# Changes to a minibinder against Immunity protein 50

The target is Immunity protein 50.

Target sequence: MKNWNDLDGSIFFNKIFSQPIEIGKAYIHSLGIENDQPSFGIGFDIPDFPDVLPEKWKNKGYNTCRIALSCSEISNLKIVNLPRRDIFRINIKRENGYFFLSANSKNASMELKAKWLSMKGPTVYINSPEPGDHNWADNTL

Starting binder sequence: SEELKEFIKKNIEIMKMSDEEFIEKMDDIKLYLDYVEEKVKEYERTGGEDVKELTREARTQLKEAQRKYNDRKEQWEAGEGDN

All structures and outcomes here are computed predictions, and none has been tested by experiment.

## Trial 1: Arg72 to Met

The binder bearing Arg72 to Met is predicted to engage the target far less tightly than the starting design, our incumbent. Arg72, on binder helix 3, rests against target Gly9 and hydrogen-bonds to target Ser118. Methionine cannot donate that bond, which may contribute, but the variant has no reliably placed complex to inspect.

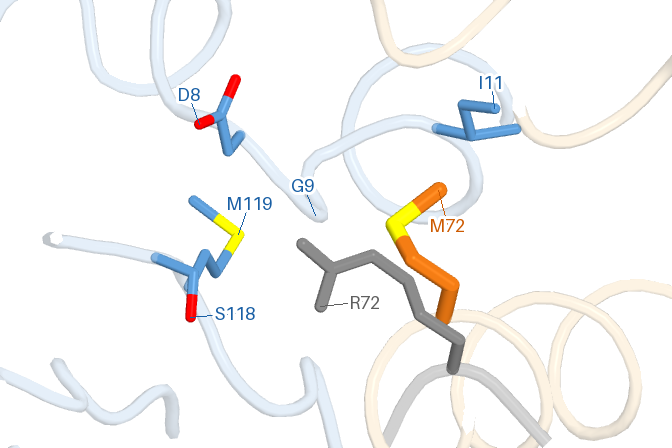
Binder Arg72 to Met near target Gly9 and Ser118, with the old side chain gray, the new one orange and target residues blue. In every panel, a dashed line is a polar contact in that particular model; some don't hold up in repeat predictions, and the text doesn't count them.

## Trial 2: Arg67 to Thr and Arg72 to Ser

Against the target, the variant with Arg67 to Thr and Arg72 to Ser is predicted to perform far worse than the incumbent. Binder Arg67, also on helix 3, forms a salt bridge with target Glu34 and a hydrogen bond with target Ser39. Both replacements are polar but probably too short to reach the arginines' partners. The binding geometry is uncertain, and we cannot apportion the loss.

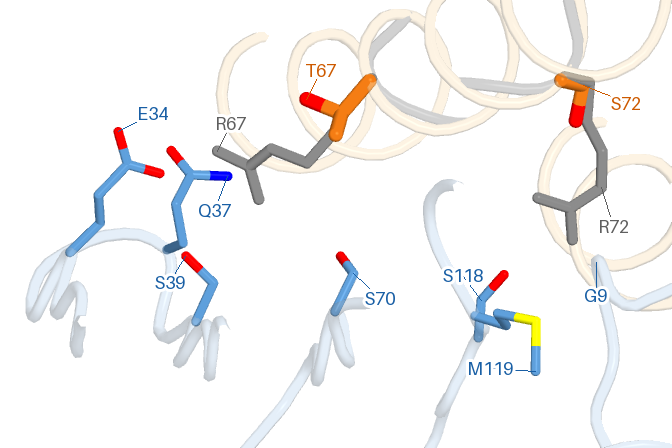
Binder Arg67 to Thr and Arg72 to Ser, overlaid on the earlier pose near target Gly9, Glu34, Ser39 and Ser118.

## Trial 3: Arg67 to Thr and Gln75 to Tyr

It seems from the prediction that the variant with Arg67 to Thr and Gln75 to Tyr binds far less strongly than the incumbent. Gln75, further along binder helix 3, hydrogen-bonds to the target backbone at Gly9, Met119 and Gly121. A slim amide can both donate and accept bonds in such a spot, where a tyrosine ring may not fit. No dependable pose emerges, however, and either change could be responsible.

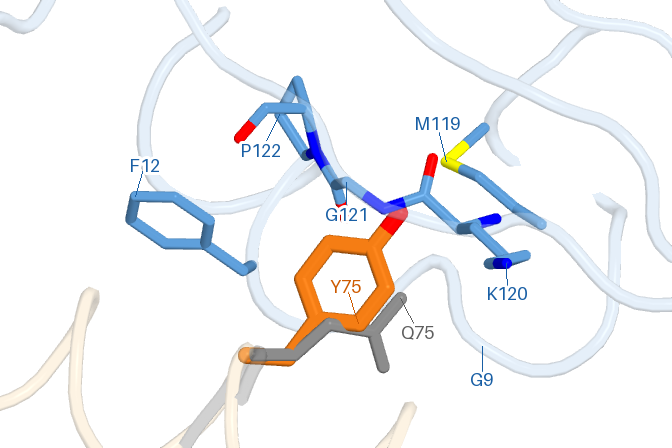
Binder Gln75 to Tyr, overlaid on the earlier pose near target Gly9, Met119 and Gly121.

## Trial 4: Ala78 to Asn and Gly79 to Phe

For the variant with Ala78 to Asn and Gly79 to Phe, the interface is predicted to bind better, making this the new incumbent. Near the end of binder helix 3, Gly79 only grazes target Phe12, whereas Phe79 packs against target Phe12, Lys15, Ile16 and Pro54. Binder Asn78 keeps the backbone hydrogen bond to target Lys56 but loses alanine's packing against target Phe12. Covering a largely hydrophobic patch with a ring is the likely benefit, although this trial does not separate the changes.

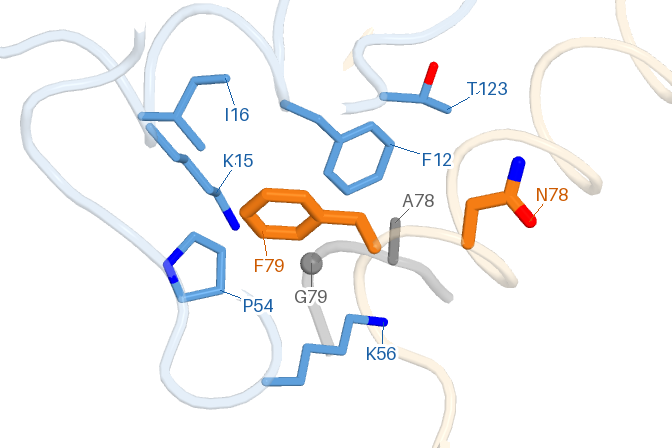
Binder Gly79 to Phe and Ala78 to Asn beside target Phe12, Lys15, Ile16, Pro54 and Lys56.

## Trial 5: Arg67 to Tyr and Phe79 to Leu

For predicted binding, combining Arg67 to Tyr with Phe79 to Leu is very harmful. Tyrosine lacks the charge to pair with target Glu34, and leucine offers less surface to the patch around target Phe12. Either could matter, but these are chemical inferences, since the variant cannot be placed with confidence.

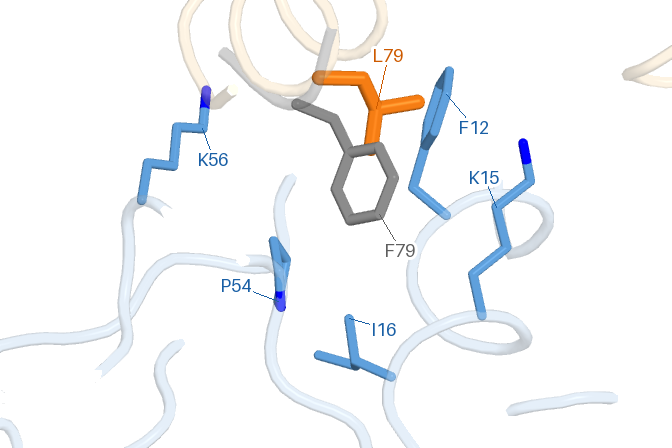
Binder Phe79 to Leu, overlaid on the earlier pose near target Phe12, Ile16 and Pro54.

## Trial 6: Glu80 to Asp

The Glu80 to Asp variant shows poorer predicted binding than the incumbent. Glu80, at the end of binder helix 3, forms a salt bridge with target Lys15. Aspartate has the same charge but is one carbon shorter, and it merely brushes target Lys56. The cost probably comes from giving up a contact and getting almost nothing in exchange.

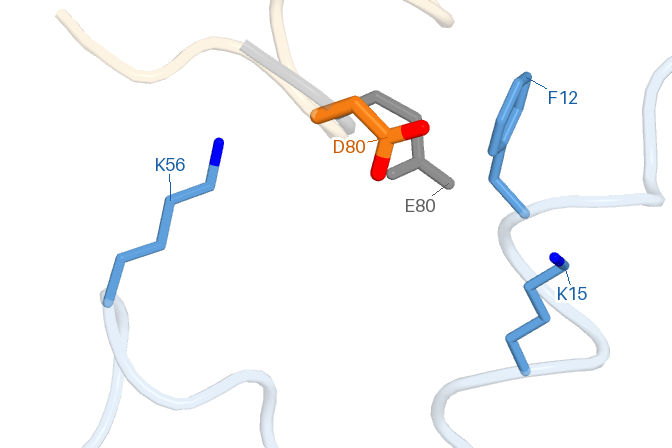
Binder Glu80 to Asp with target Phe12, Lys15 and Lys56.

## Trial 7: Asp71 to Lys

The binder bearing Asp71 to Lys is expected to engage the target far less tightly than the incumbent does. Asp71, on binder helix 3, lies against target Lys120 and forms a salt bridge with it. Reversing the charge would bring two positive groups together, so repulsion is a plausible cause, though the variant's position is unresolved.

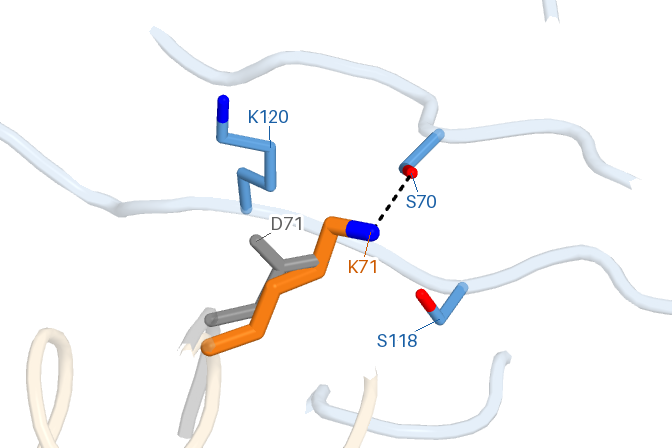
Binder Asp71 to Lys near target Ser70, Ser118 and Lys120.

## Trial 8: Asp19 to Ala

Against the target, the Asp19 to Ala variant is predicted to perform far worse than the incumbent. Asp19, on binder helix 2, hydrogen-bonds to the target backbone at Gly9, Ser10 and Ile11, where a helix begins. A carboxylate suits the free backbone NH groups typical of a helix start, while alanine makes only faint contact. Binder Lys68 and Arg72 gain salt bridges to target Asp8, but these apparently cannot replace the lost bonds.

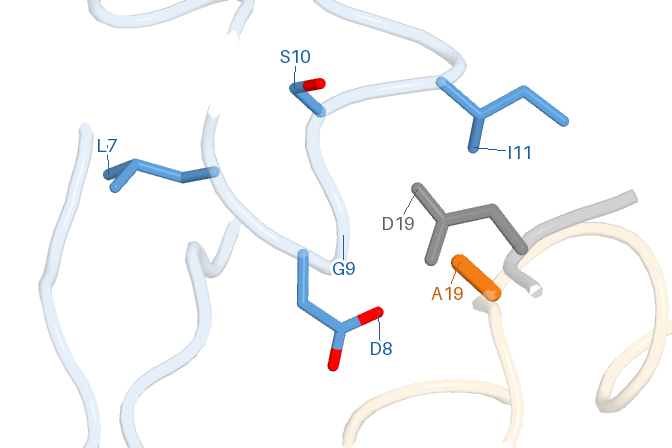
Binder Asp19 to Ala beside target Asp8, Gly9, Ser10 and Ile11.

## Trial 9: Lys16 to Ala

It seems from the prediction that the Lys16 to Ala variant binds about as strongly as the incumbent, which stays in place. Both lysine and alanine lean on target Trp116 from binder helix 1. This suggests that the contact needs neither a long side chain nor a positive charge.

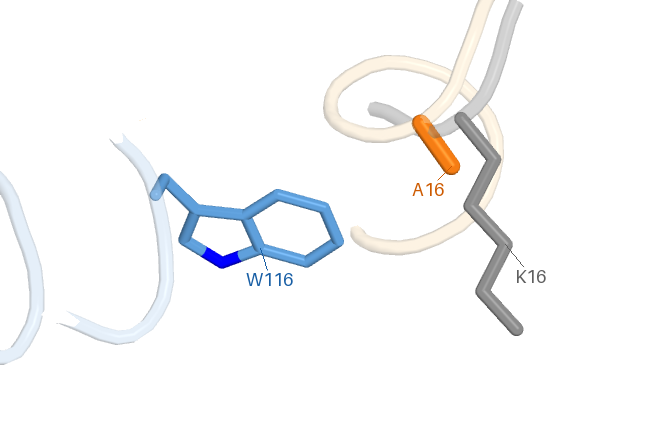
Binder Lys16 to Ala beside target Trp116.

## Trial 10: Asp19 to Asn and Arg72 to Lys

For the variant with Asp19 to Asn and Arg72 to Lys, the interface is predicted to bind far worse. Both changes look conservative, yet no reliable pose results. Asparagine removes the charge facing the target backbone at Gly9 to Ile11, and lysine lacks arginine's broad hydrogen-bonding tip. Binder Arg72 makes only light contact in this incumbent, which casts suspicion on the change at binder position 19 without proving it responsible.

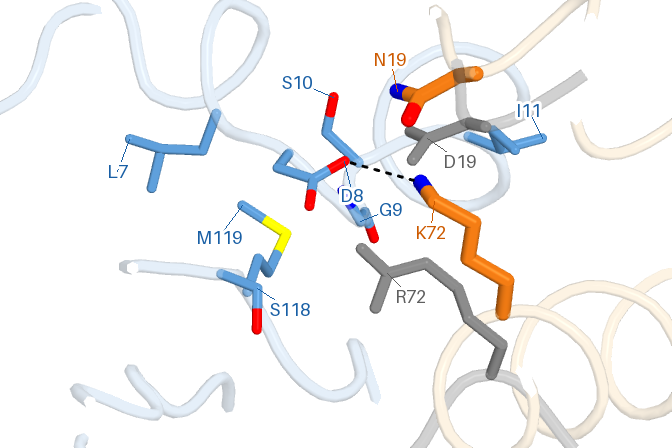
Binder Asp19 to Asn and Arg72 to Lys near target Gly9, Ser10, Ile11 and Ser118.

## Trial 11: Gln75 to His and Gly81 to Ser

For modelled binding, Gln75 to His together with Gly81 to Ser is very harmful. A rigid histidine ring may be unable to reproduce glutamine's bonds to the target backbone. Gly81, in the binder's tail, only skims target Lys56, but serine could restrict the backbone there. With the complex poorly defined, both explanations remain open.

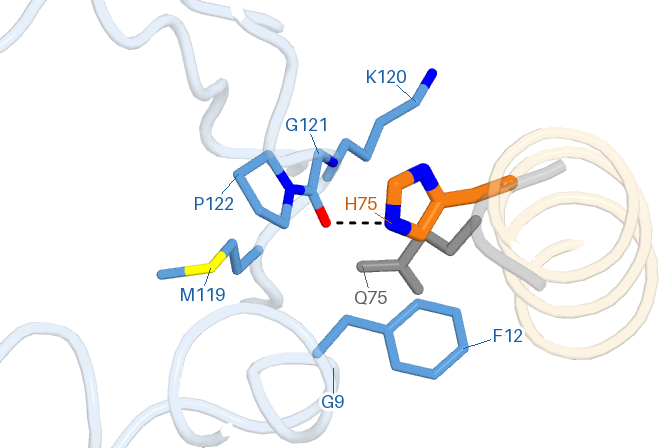
Binder Gln75 to His among target Gly9, Phe12, Met119 and Gly121.

## Trial 12: Phe22 to Leu and Glu80 to Tyr

The variant with Phe22 to Leu and Glu80 to Tyr shows better predicted binding, and both changes pass into the incumbent. Binder position 80 trades its salt bridge with target Lys15 for packing against target Phe12, so it does not require a negative charge. Position 22, on binder helix 2, has no consistent target contact before or after. The added aromatic contact is the simplest explanation, though an indirect effect of binder Leu22 is possible.

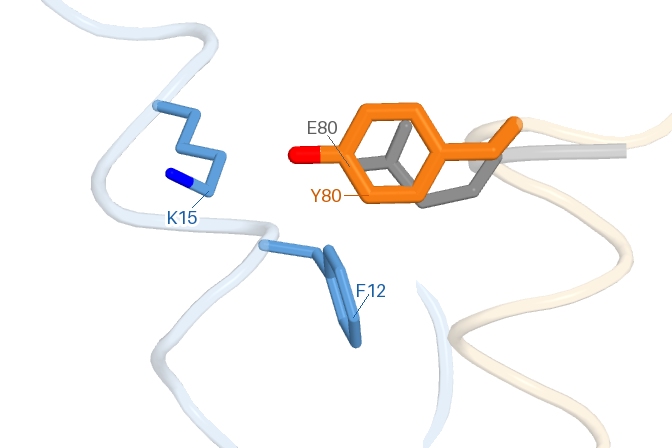
Binder Glu80 to Tyr beside target Phe12 and Lys15.

## Trial 13: Arg67 to Leu and Gln75 to Ile

The binder bearing Arg67 to Leu and Gln75 to Ile is predicted to engage the target far less tightly than the incumbent does. Binder Arg67 now sits only loosely by target Glu34, Gln37 and nearby serines, while binder Gln75 retains its bonds to the target backbone. Hydrocarbon side chains could leave these polar groups without partners. The variant has no trustworthy pose to show which change matters more.

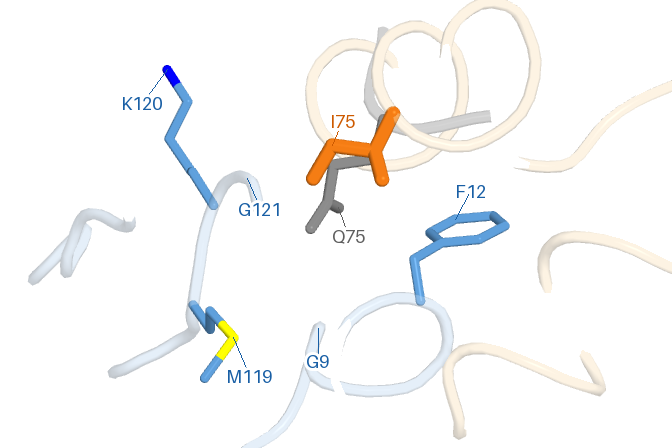
Binder Gln75 to Ile, overlaid on the earlier pose near target Gly9, Met119 and Gly121.

## Trial 14: Glu20 to Ala and Phe79 to His

Against the target, the variant with Glu20 to Ala and Phe79 to His is computed to perform far worse than the incumbent. On binder helix 2, Ala20 loses glutamate's contact with target Ile11. Binder His79 still meets target Phe12 but no longer packs against target Lys15, Ile16 or Pro54. The smaller, more polar ring probably suits that patch poorly, although both losses may count.

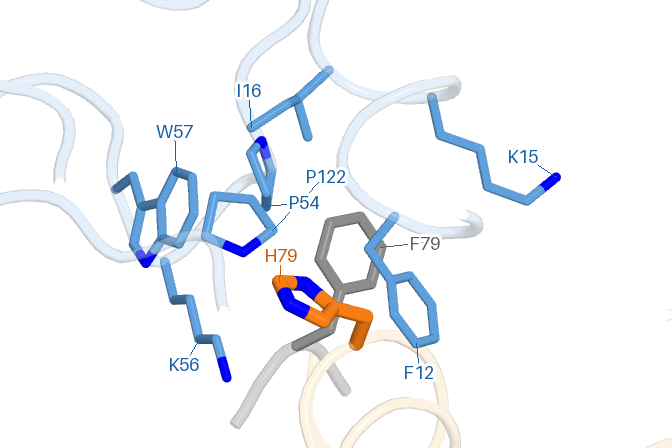
Binder Phe79 to His with target Phe12, Lys15, Ile16 and Pro54.

## Trial 15: Glu64 to Asn

It seems from the prediction that the Glu64 to Asn variant binds more strongly than the incumbent, which it replaces. Glu64, on binder helix 3, hydrogen-bonds to target Ser72, whereas asparagine bonds to target Glu73. A neutral donor is plausibly a better neighbour for that acid than another negative charge. Nearby, binder Thr60 gains packing against target Glu73, and binder Arg67 and Asp71 gain hydrogen bonds to target Ser72 and Ser70, respectively.

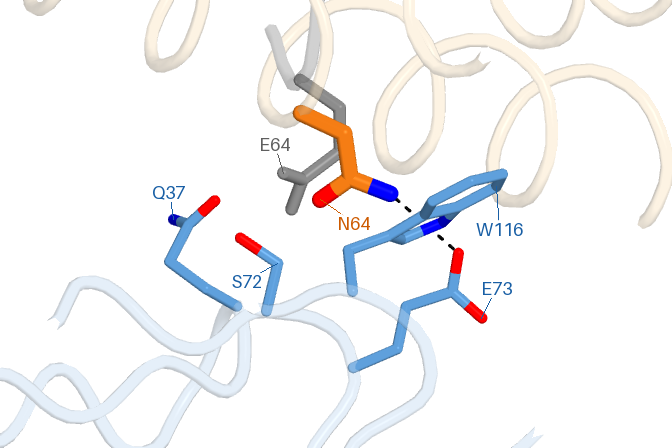
Binder Glu64 to Asn near target Gln37, Ser72 and Glu73.

## Trial 16: Asn64 to Thr and Phe79 to Val

For the variant with Asn64 to Thr and Phe79 to Val, the modelled interface binds far worse. Binder Thr64 rests against target Trp116, and the hydrogen bond to target Glu73 disappears. Binder Val79 reaches only Phe12 of the target patch. Valine may be too small despite being hydrophobic, but its effect cannot be separated from the other change.

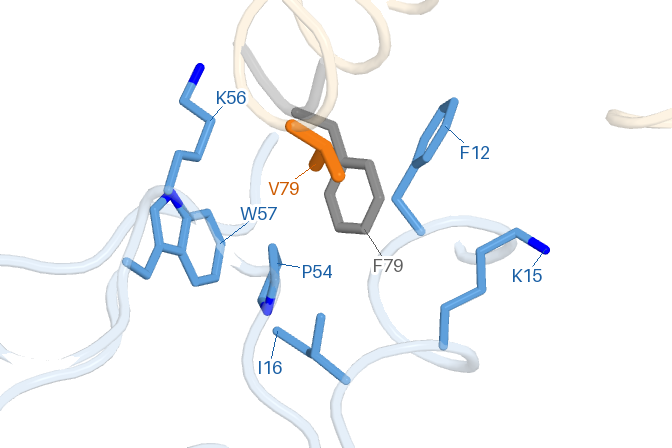
Binder Phe79 to Val with target Phe12, Lys15, Ile16 and Pro54.

## Trial 17: Asp71 to Tyr and Arg72 to Pro

For predicted binding, pairing Asp71 to Tyr with Arg72 to Pro is very harmful. Binder Tyr71 lacks the salt bridge to target Lys120 and bonds to the target backbone at Gly9 and Gly121. Binder Gln75 loses its bonds to target Gly9 and Met119 and contacts target Pro122, while binder Pro72 scarcely reaches target Phe12. This suggests that helix 3 has shifted, perhaps through tyrosine's bulk or proline's tendency to disrupt helices.

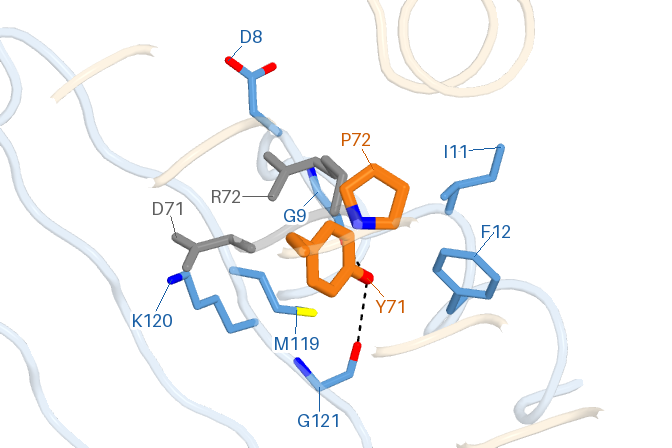
Binder Asp71 to Tyr and Arg72 to Pro near target Gly9, Phe12, Lys120 and Gly121.

## Trial 18: Arg59 to Lys and Asp71 to Asn

The variant with Arg59 to Lys and Asp71 to Asn shows essentially unchanged predicted binding, so neither change is kept. Binder position 59 makes no lasting target contact in either form. Binder Asn71 loses the salt bridge but still packs against target Lys120 and hydrogen-bonds to target Ser70. Size and polarity may therefore matter more here than negative charge.

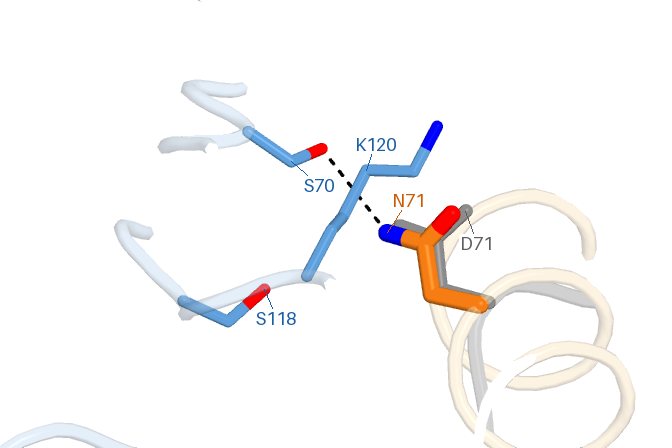
Binder Asp71 to Asn near target Ser70, Ser118 and Lys120.

## The final design

The best design is the incumbent from trial 15, which is predicted to bind far better than the start. It carries Phe22 to Leu, Glu64 to Asn, Ala78 to Asn, Gly79 to Phe and Glu80 to Tyr.

Final binder sequence: SEELKEFIKKNIEIMKMSDEELIEKMDDIKLYLDYVEEKVKEYERTGGEDVKELTREARTQLKNAQRKYNDRKEQWENFYGDN

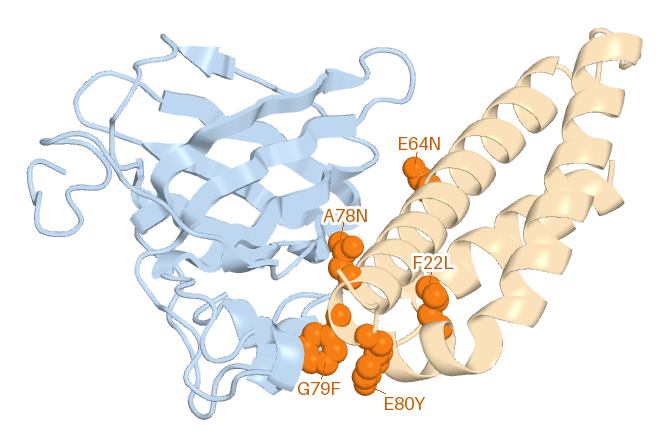
The whole final complex, with the target pale blue, the binder pale orange and side chains that differ from the start as orange spheres.

## What this target wants from a binder

The predictions favor precise polar contacts beside a patch of aromatic packing. Binder Asp19 meets the target backbone at Gly9 to Ile11, and binder Gln75 meets it at Gly9, Met119 and Gly121. Arginine is favored at binder position 72, although its modest contacts do not fully explain why. Single changes support keeping Asp19 and Arg72, whereas the case for binder Gln75 and Arg67 rests on paired changes.

Around target Phe12, the predictions favor large rings: phenylalanine at binder position 79, extending to target Ile16 and Pro54, and probably tyrosine at binder position 80. They also favor asparagine at binder position 64, facing target Glu73, and aspartate or asparagine at binder position 71, facing target Ser70 and Lys120. Binder position 16 tolerates alanine.

On the binder, the predictions argue against a positive charge at 71, a smaller or more polar residue at 79, aspartate at 80, and replacements at 19 or 75 that sacrifice hydrogen bonds to the target backbone.